The target was a DUF4189 domain-containing protein from Alphaproteobacteria.

Target sequence: MRLPHLPRRAVLASIAVITLAACQTAQSAGNPYKSALPALQKAGGGKTCTSCFLNKYAPATFNKAFAVSKDGAYGGRWGKDLSISAAKRAALDSCRKKPNYNPANPCVIFFENDKLVWKP

Starting nanobody, numbered sequentially along the chain: QVQLVETGGGLVQTGGSLRLSCKASGRTSGIFVMGWFRQAPGKERDFVAKIMWSSGSTTYADSVKGRFTISRDNASNMVYLLMNNLKPEDTAVYYCAANRRLPGGRILYGAKQYWGQGTQVTVSS

In silico complex, binder last:
Amino acid sequence: MRLPHLPRRAVLASIAVITLAACQTAQSAGNPYKSALPALQKAGGGKTCTSCFLNKYAPATFNKAFAVSKDGAYGGRWGKDLSISAAKRAALDSCRKKPNYNPANPCVIFFENDKLVWKP
Amino acid sequence: QVQLVETGGGLVQTGGSLRLSCKASGRTSGIFVMGWFRQAPGKERDFVAKIMWSSGSTTYADSVKGRFTISRDNASNMVYLLMNNLKPEDTAVYYCAANRRLPGGRILYGAKQYWGQGTQVTVSS
């Protein structure tokens, strides 16, 4: 099974990327949640989604994941005893239960822990 | 920047014990949780245990409850994982993790996550 978390080398690279690659620019990097707001808007997040992301998701401890759809459906999962893979699955499930969820525009993972993983 | 350094890994027989240590250094004043994850080859990195820094409240994965104990020493910025009654399925690289509260504007904070390099634990049958 491929690790939905980074492989051993990529975990070191993820820490190093946060500190080295993101940190070649980001040794003075700001808040990764605030920095992700333009991407959240592009991914479909509206005001309620953005409020949840900033006020509930961002301050939560690991493990956590946040999902969004182009139609503004969103879901997050943070809690004890979860792997990142379980948190991602729960975030997608929560997103799919939103009344405005449209299967033609599926929920996708936006954030894993403190890392933006969504691509336009 | 926070640096986390794990020590105490090694080879042990089934039923044995090990104690892992993790020292946090650098900008530690905003750390509010520390914990342990583990990753066996070909598997996800799994949560093992965490301890809330201020309250001392602990949380364990079901697979380790009753066998593992997480503890902290606030003065030295250390977290420990005492692992008793080790089993072959506990074989993994163990990673220390921390969340540090980022300063935000007046309203917003975020949790920045940091990882150690990992320490190998191998439990022989």
């Amino acid at each position: 099974m491929r690790l939905p978390h980074l492989p051993r080398r990529a975990v070191l690279a993820s820490i190093a990327v946060i500190t080295l690659a993101a940190c070649q620019t980001a040794q003075s990097a700001g808040n990764p949640y605030k920095s992700a707001l333009p991407a959240l808007q592009k991914a479909g997040g509206g005001k309620t989604c953005t409020s949840c992301f900033l006020n509930k998701y961002a301050p939560a401890t690991f493990n956590k994941a946040f999902a969004v759809s182009k139609d503004g459906a969103y879901g997050g999962r943070w809690g004890k005893d979860l792997s990142i893979s379980a948190a991602k699955r729960a975030a997608l499930d929560s997103c799919r239960k939103k009344p405005n969820y449209n299967p033609a525009n599926p929920c996708v993972i936006f954030f894993e822990n403190d890392k933006l993983v969504w691509k336009p | 920047q926070v640096q986390l350094v794990e020590t105490g890994g090694g080879l042990v027989q089934t039923g044995g014990s090990l104690r892992l240590s993790c020292k946090a250094s650098g900008r530690t004043s905003g750390i509010f949780v520390m914990g342990w994850f583990r990753q066996a080859p070909g598997k996800e990195r799994d949560f093992v245990a965490k301890i809330m820094w201020s309250s001392g409240s602990t949380t364990y994965a079901d697979s380790v409850k009753g066998r593992f104990t997480i503890s902290r020493d606030n003065a030295s910025n250390m977290v420990y994982l005492l692992m008793n009654n080790l089993k072959p399925e506990d074989t993994a690289v163990y990673y220390c993790a921390a969340n540090r509260r980022l300063p935000g504007g007046r309203i917003l904070y975020g949790a920045k996550q940091y990882w150690g390099q990992g320490t190998q634990v191998t439990v022989s049958s």

All structures and binding outcomes here were computed predictions, with no experimental affinity data behind them.

The first step, G110D in CDR3, gave a binder that plausibly bound far worse than the starting design. The glycine had lain lightly against target N31, Y33, A58 and P59, and the variant could not be placed reliably. A charged side chain may have been hard to accommodate so close to this largely nonpolar surface. The starting sequence remained the working design.

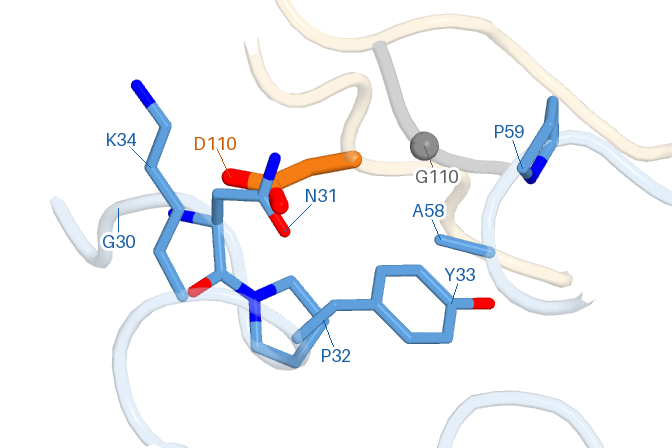
G110D on the earlier pose near target N31, Y33, A58 and P59, with the old side chain gray, the new one orange and target residues blue. In every panel, a dashed line is a polar contact in that particular model; the description keeps to bonds found in a majority of the models.

W53V/L108P/G110D sharply lowered predicted affinity and was discarded. W53 in CDR2 had made no lasting contact, whereas L108 in CDR3 had rested on target K34 and L54. Proline could have distorted the loop, but G110D alone had already left the binding mode uncertain, as it was here.

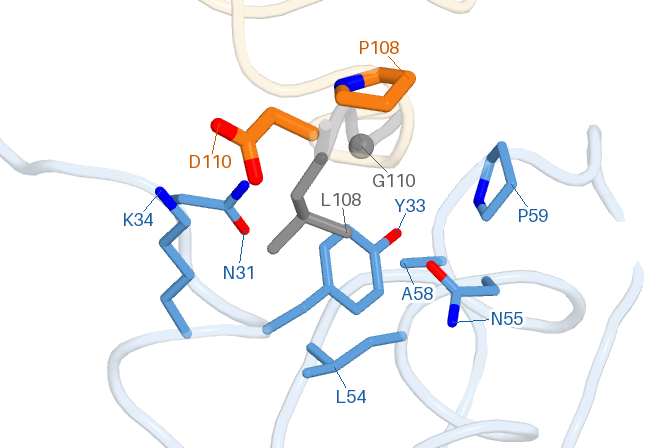
L108P/G110D on the earlier pose, near target Y33, K34, L54 and P59.

The N99G/I107V variant was predicted to engage the target less strongly than the working design, and was set aside. In CDR3, N99 had hydrogen-bonded to target T61 and the F62 backbone while lying against F62, and I107 had only grazed target N55. No dependable complex emerged, but losing the asparagine's amide seemed the likelier cost.

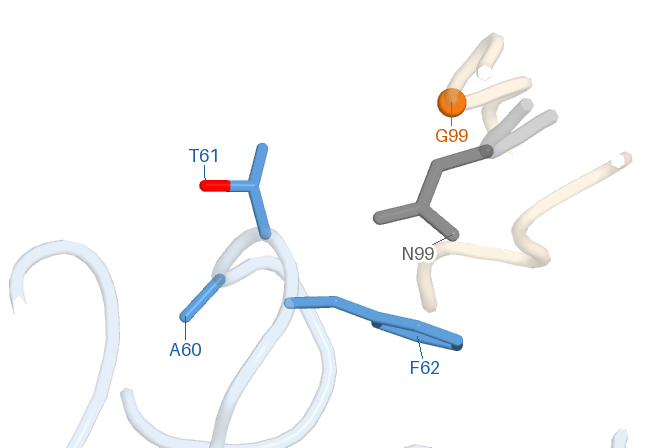
N99G beside target A60, T61 and F62.

Modeling suggested that, upon G105W, the binder gained affinity. Neither glycine nor tryptophan held a steady contact from this CDR3 position, although a salt bridge appeared between binder K112 and target D114. The effect may have been indirect, since replacing a flexible glycine can narrow a loop's range of shapes. G105W entered the working design.

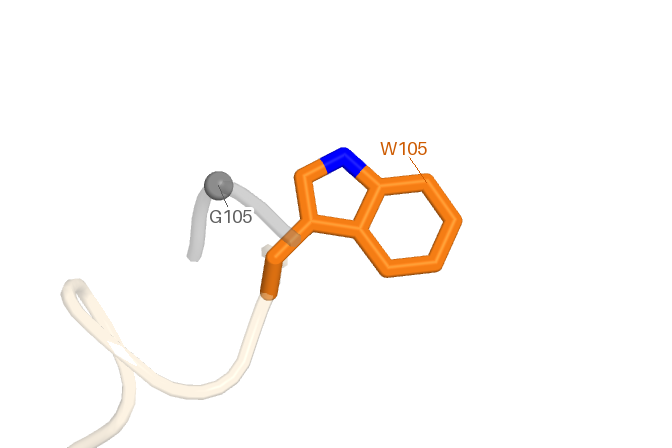
G105W with the old binder laid onto the new pose, and no target residue close enough to draw.

With N99A/R106S/K112A in place, the binder plausibly bound far worse. These CDR3 swaps removed the amide that bonded to target T61 and F62, an arginine with no steady partner, and the lysine paired with target D114. The model was too uncertain to separate these losses, and none of the swaps was kept.

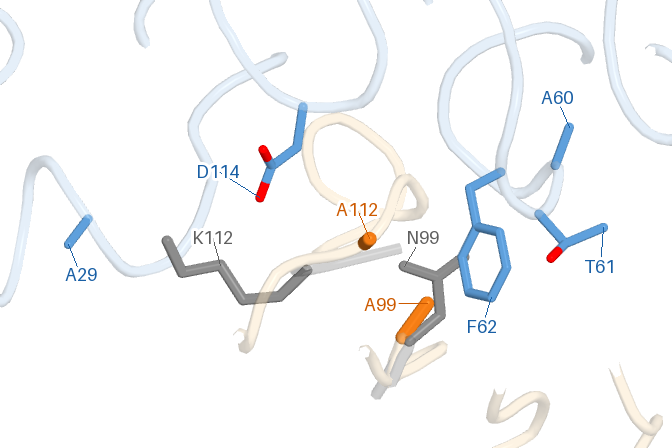
N99A/K112A on the earlier pose, near target T61, F62 and D114.

N99R/R106Y/G110P greatly reduced predicted affinity, leaving the working design unchanged and the variant without a trustworthy pose. Arginine may have been too long to reproduce the bonds from N99 to target T61 and F62, and proline would have constrained the backbone where G110 skirted target Y33, A58 and P59. R106 had no stable contact to lose.

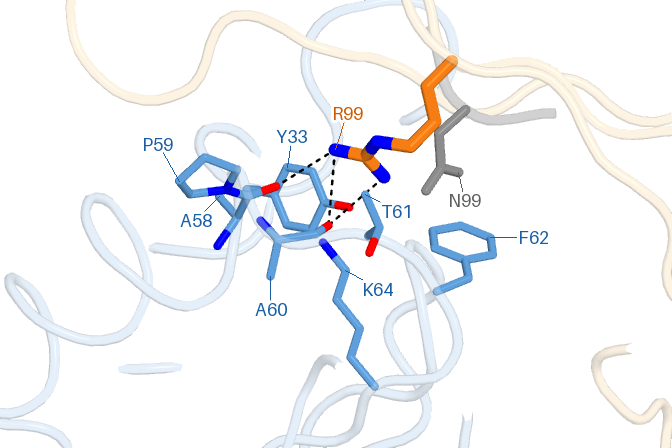
N99R among target P59, A60, T61 and F62.

The F32S/L108F variant engaged the target far less strongly in the predictions and was dropped. F32 in CDR1 had leaned on target T61, while L108 by now only brushed target N31 and K34. Serine offered much less nonpolar surface, and phenylalanine added rigid bulk. Either could have mattered, as the complex was not resolved with confidence.

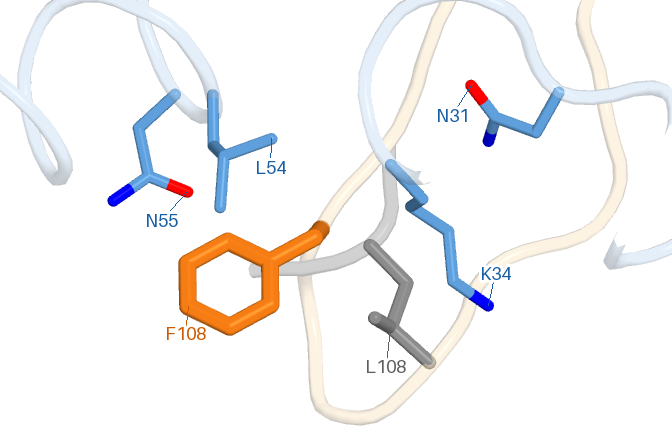
L108F near target N31, K34, L54 and N55.

Upon M52E/N99A/L108V, the modeled binder lost affinity, and the swaps were not retained. Position 52 in CDR2 stayed clear of the target, and V108 reached target L54. A99 still touched target F62 but lacked the hydrogen bonds to T61 and F62, while binder K50 stopped packing against F62. Nonpolar contact at 99 apparently could not replace the amide, though the other swaps confounded the comparison.

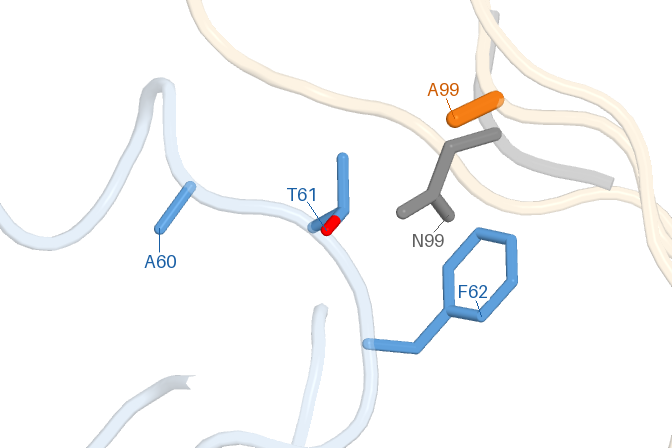
N99A next to target A60, T61 and F62.

A binder carrying L102A plausibly bound far worse and was not pursued. This CDR3 leucine had lain against target N31 and Y33, and shortening it left no reliable binding mode. As the only swap, it suggested that this patch needed a side chain with enough reach to cover it.

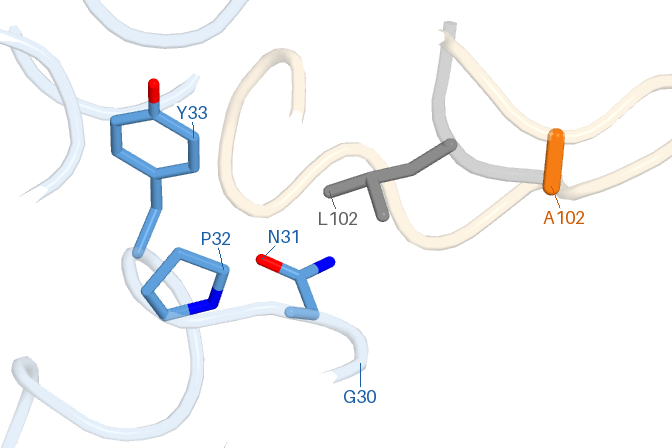
L102A on the earlier pose, beside target N31, P32 and Y33.

V33E/G110V lowered predicted affinity and was not adopted. In CDR1, V33 had contacted target F62, whereas E33 lay against target T61 and hydrogen-bonded to it. V110 pressed on target N31, Y33 and A58, and binder L108 and Q113 gained contacts with target N55 and N113, respectively. However, binder F32 left T61, K50 lost its packing on F62, and N99 lost its bond to the F62 backbone. The additions seemingly did not repay this loosening around F62.

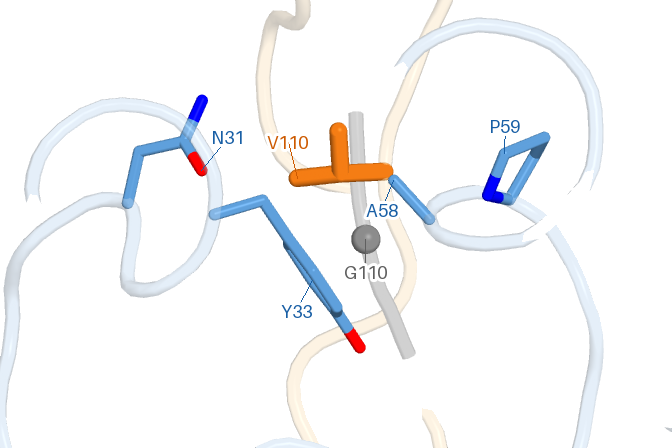
G110V against target N31, Y33, A58 and P59.

The A111G variant was computed to bind far less strongly than the working design, which stayed as it was. The backbone of A111 in CDR3 had hydrogen-bonded to target Y33 and the A58 backbone. Glycine could in principle do the same, yet no convincing pose was found. The methyl group may have filled a small space or steadied the backbone.

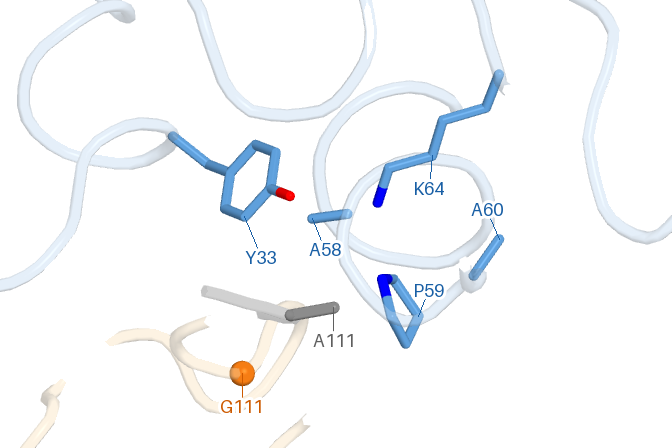
A111G near target Y33, A58, P59 and A60.

Modeling indicated a large loss of affinity upon K50N/L108H/A111W, which was discarded. K50 in CDR2 had packed against target F62 and bonded to the backbones of F62 and G79, a reach that asparagine lacked. Histidine replaced a leucine in marginal contact, and tryptophan may have crowded the close approach of A111 to target Y33 and A58. With the pose uncertain, no single swap could be blamed.

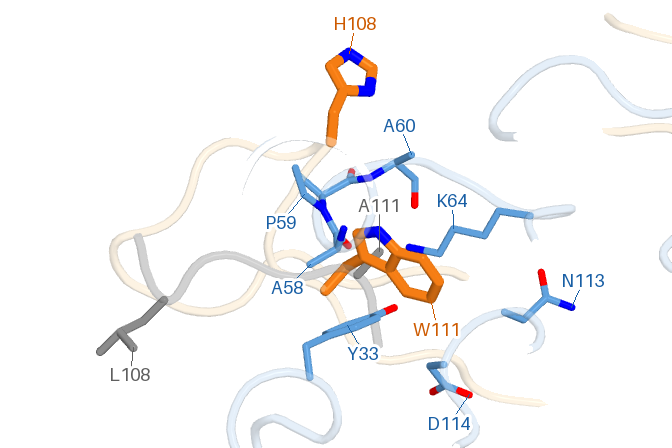
A111W/L108H on the earlier pose, near target Y33, A58, P59 and K64.

With R106Y/Q113T in place, the binder plausibly bound about as well as before. Neither residue at 106 engaged the target steadily. At the end of CDR3, T113 gave up the glutamine's packing on target F62 and D114 but preserved the backbone hydrogen bond to D114, which perhaps explained the tolerance. The working design was left unaltered.

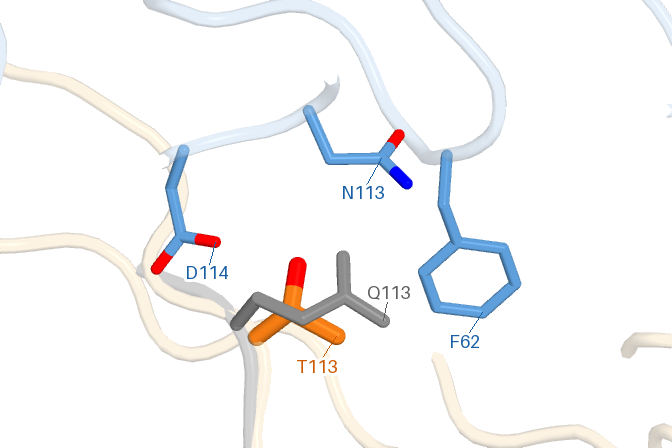
Q113T beside target F62, N113 and D114.

F32M/I107Y/L108K raised predicted affinity. M32 maintained the contact with target T61, and Y107, like the isoleucine, only skimmed target N55. K108 traded slight contacts with target N31 and K34 for packing on P59, which the long aliphatic stem of lysine could supply. Binder N99 also settled against T61, and binder K112 bonded to the backbone of target S28. All three swaps were carried forward, with their separate contributions unknown.

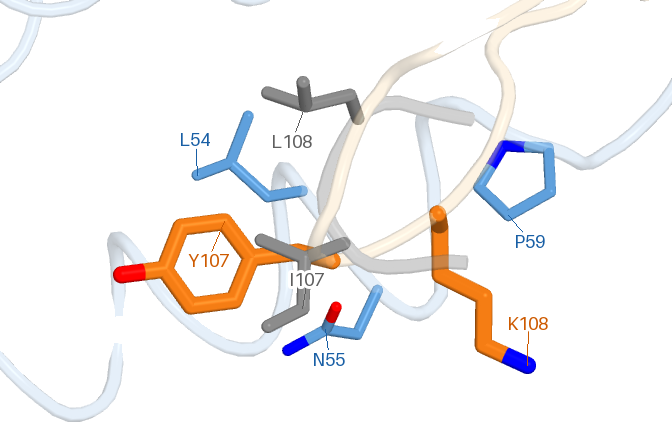
L108K/I107Y near target L54, N55 and P59, with the old binder laid onto the new pose.

The G35V/T59N variant was predicted to engage the target far less strongly and was set aside. In CDR1, V35 packed against target F62, which glycine had only grazed, but binder V33 lost its own contact with that residue. In CDR2, N59 lost the threonine's faint contact with target D81, while binder Q113 gained packing on target D114. Valine may have intruded on the space for F62, although the contacts did not account for so large a drop.

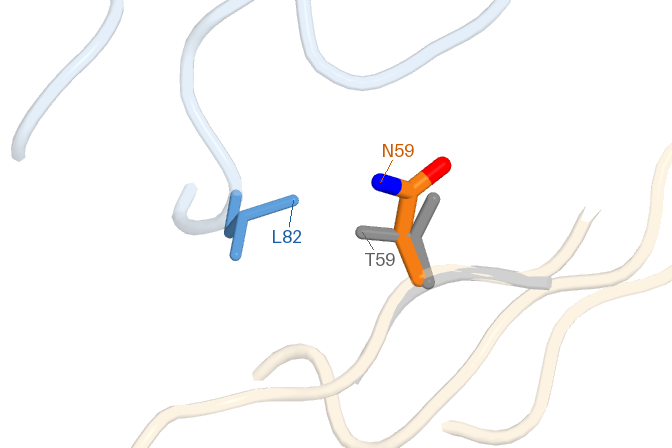
T59N near target L82, with the old binder laid onto the new pose.

Upon A98V/A111E, the modeled binder lost much of its affinity, and neither swap was kept. A98, near the base of CDR3, had just reached target F62, and A111 had made backbone bonds to target Y33 and A58. The variant could not be positioned with confidence. Both swaps enlarged small residues, and glutamate also brought charge to a closely fitted site.

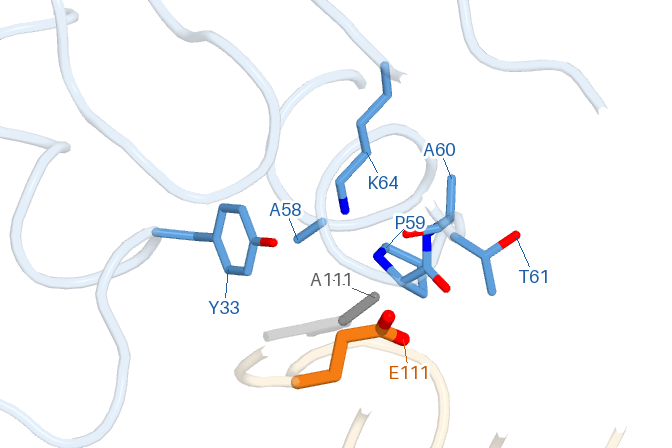
A111E among target Y33, A58, P59 and K64.

A binder with A98P alone plausibly bound far worse and was likewise dropped. The alanine's slight contact with target F62 seemed too little to explain the loss of a dependable pose. Proline lacks a backbone NH and restricts the chain, so it may have misdirected the loop just before binder N99.

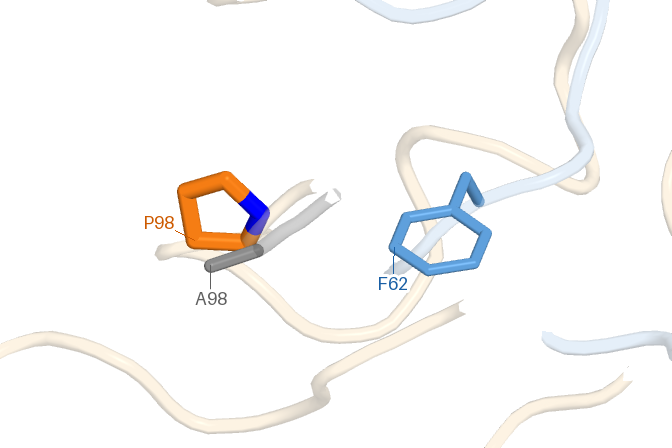
A98P on the earlier pose, beside target F62.

A98S/G104Y increased predicted affinity. S98 remained at the fringe of target F62, and neither residue at 104 in CDR3 made a lasting contact. Elsewhere, binder L102 packed against target Y33, W105 against L37 and Y109 against P59, while binder K112 lost its bond to target S28. The loop may have settled more closely onto the target, though neither swap could be credited alone. Both joined the working design.

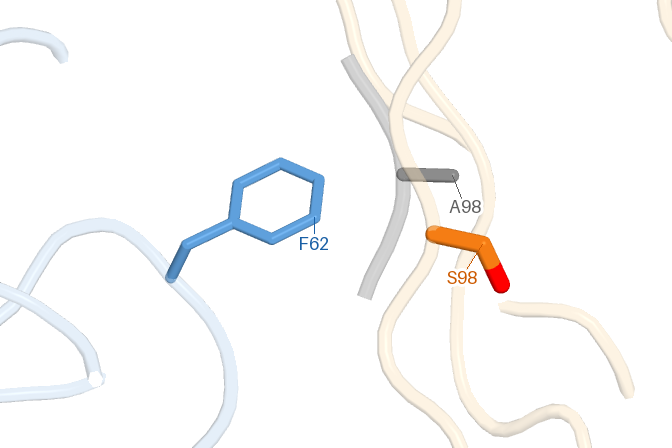
A98S beside target F62.

The best design thus carried F32M/A98S/G104Y/G105W/I107Y/L108K. It was predicted to bind far better than the starting nanobody, with moderate confidence in its modeled interface.

Final sequence: QVQLVETGGGLVQTGGSLRLSCKASGRTSGIMVMGWFRQAPGKERDFVAKIMWSSGSTTYADSVKGRFTISRDNASNMVYLLMNNLKPEDTAVYYCASNRRLPYWRYKYGAKQYWGQGTQVTVSS

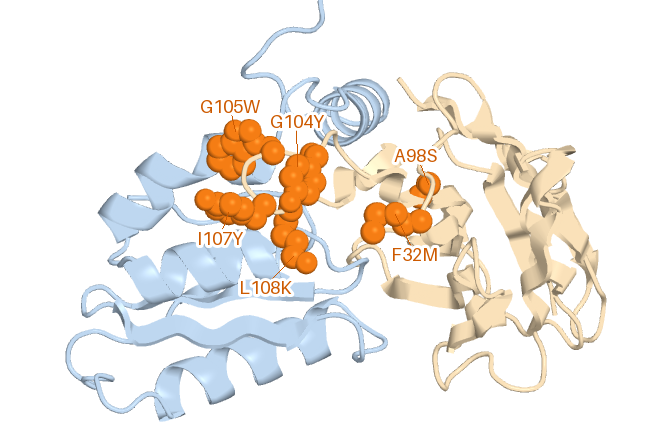
The final complex, with the target pale blue, the binder pale orange and side chains differing from the start as orange spheres.

Overall, the predictions favored a binder that enclosed target F62 with V33, F37, K50, A97, N99 and Q113, and covered target T61 with a nonpolar side chain such as M32. Position 99 appeared to need a compact hydrogen-bonding amide, and position 50 a long donor reaching the F62 backbone. On the target's helices, the models favored leucine at 102 against Y33 and tryptophan at 105, which finally lay on K34, L37 and L54. Alanine at 111 held backbone bonds to target Y33 and A58, K112 paired with target D114, and binder F47 and T59 covered target L82.

The predictions left room for change at binder positions 104 to 108 and 113, and for a small residue such as serine at 98. They disfavored proline at 98, shortening L102, and replacing G110 or A111. Variants that disturbed the contacts around target F62 also tended to fare worse, even when they added contacts elsewhere.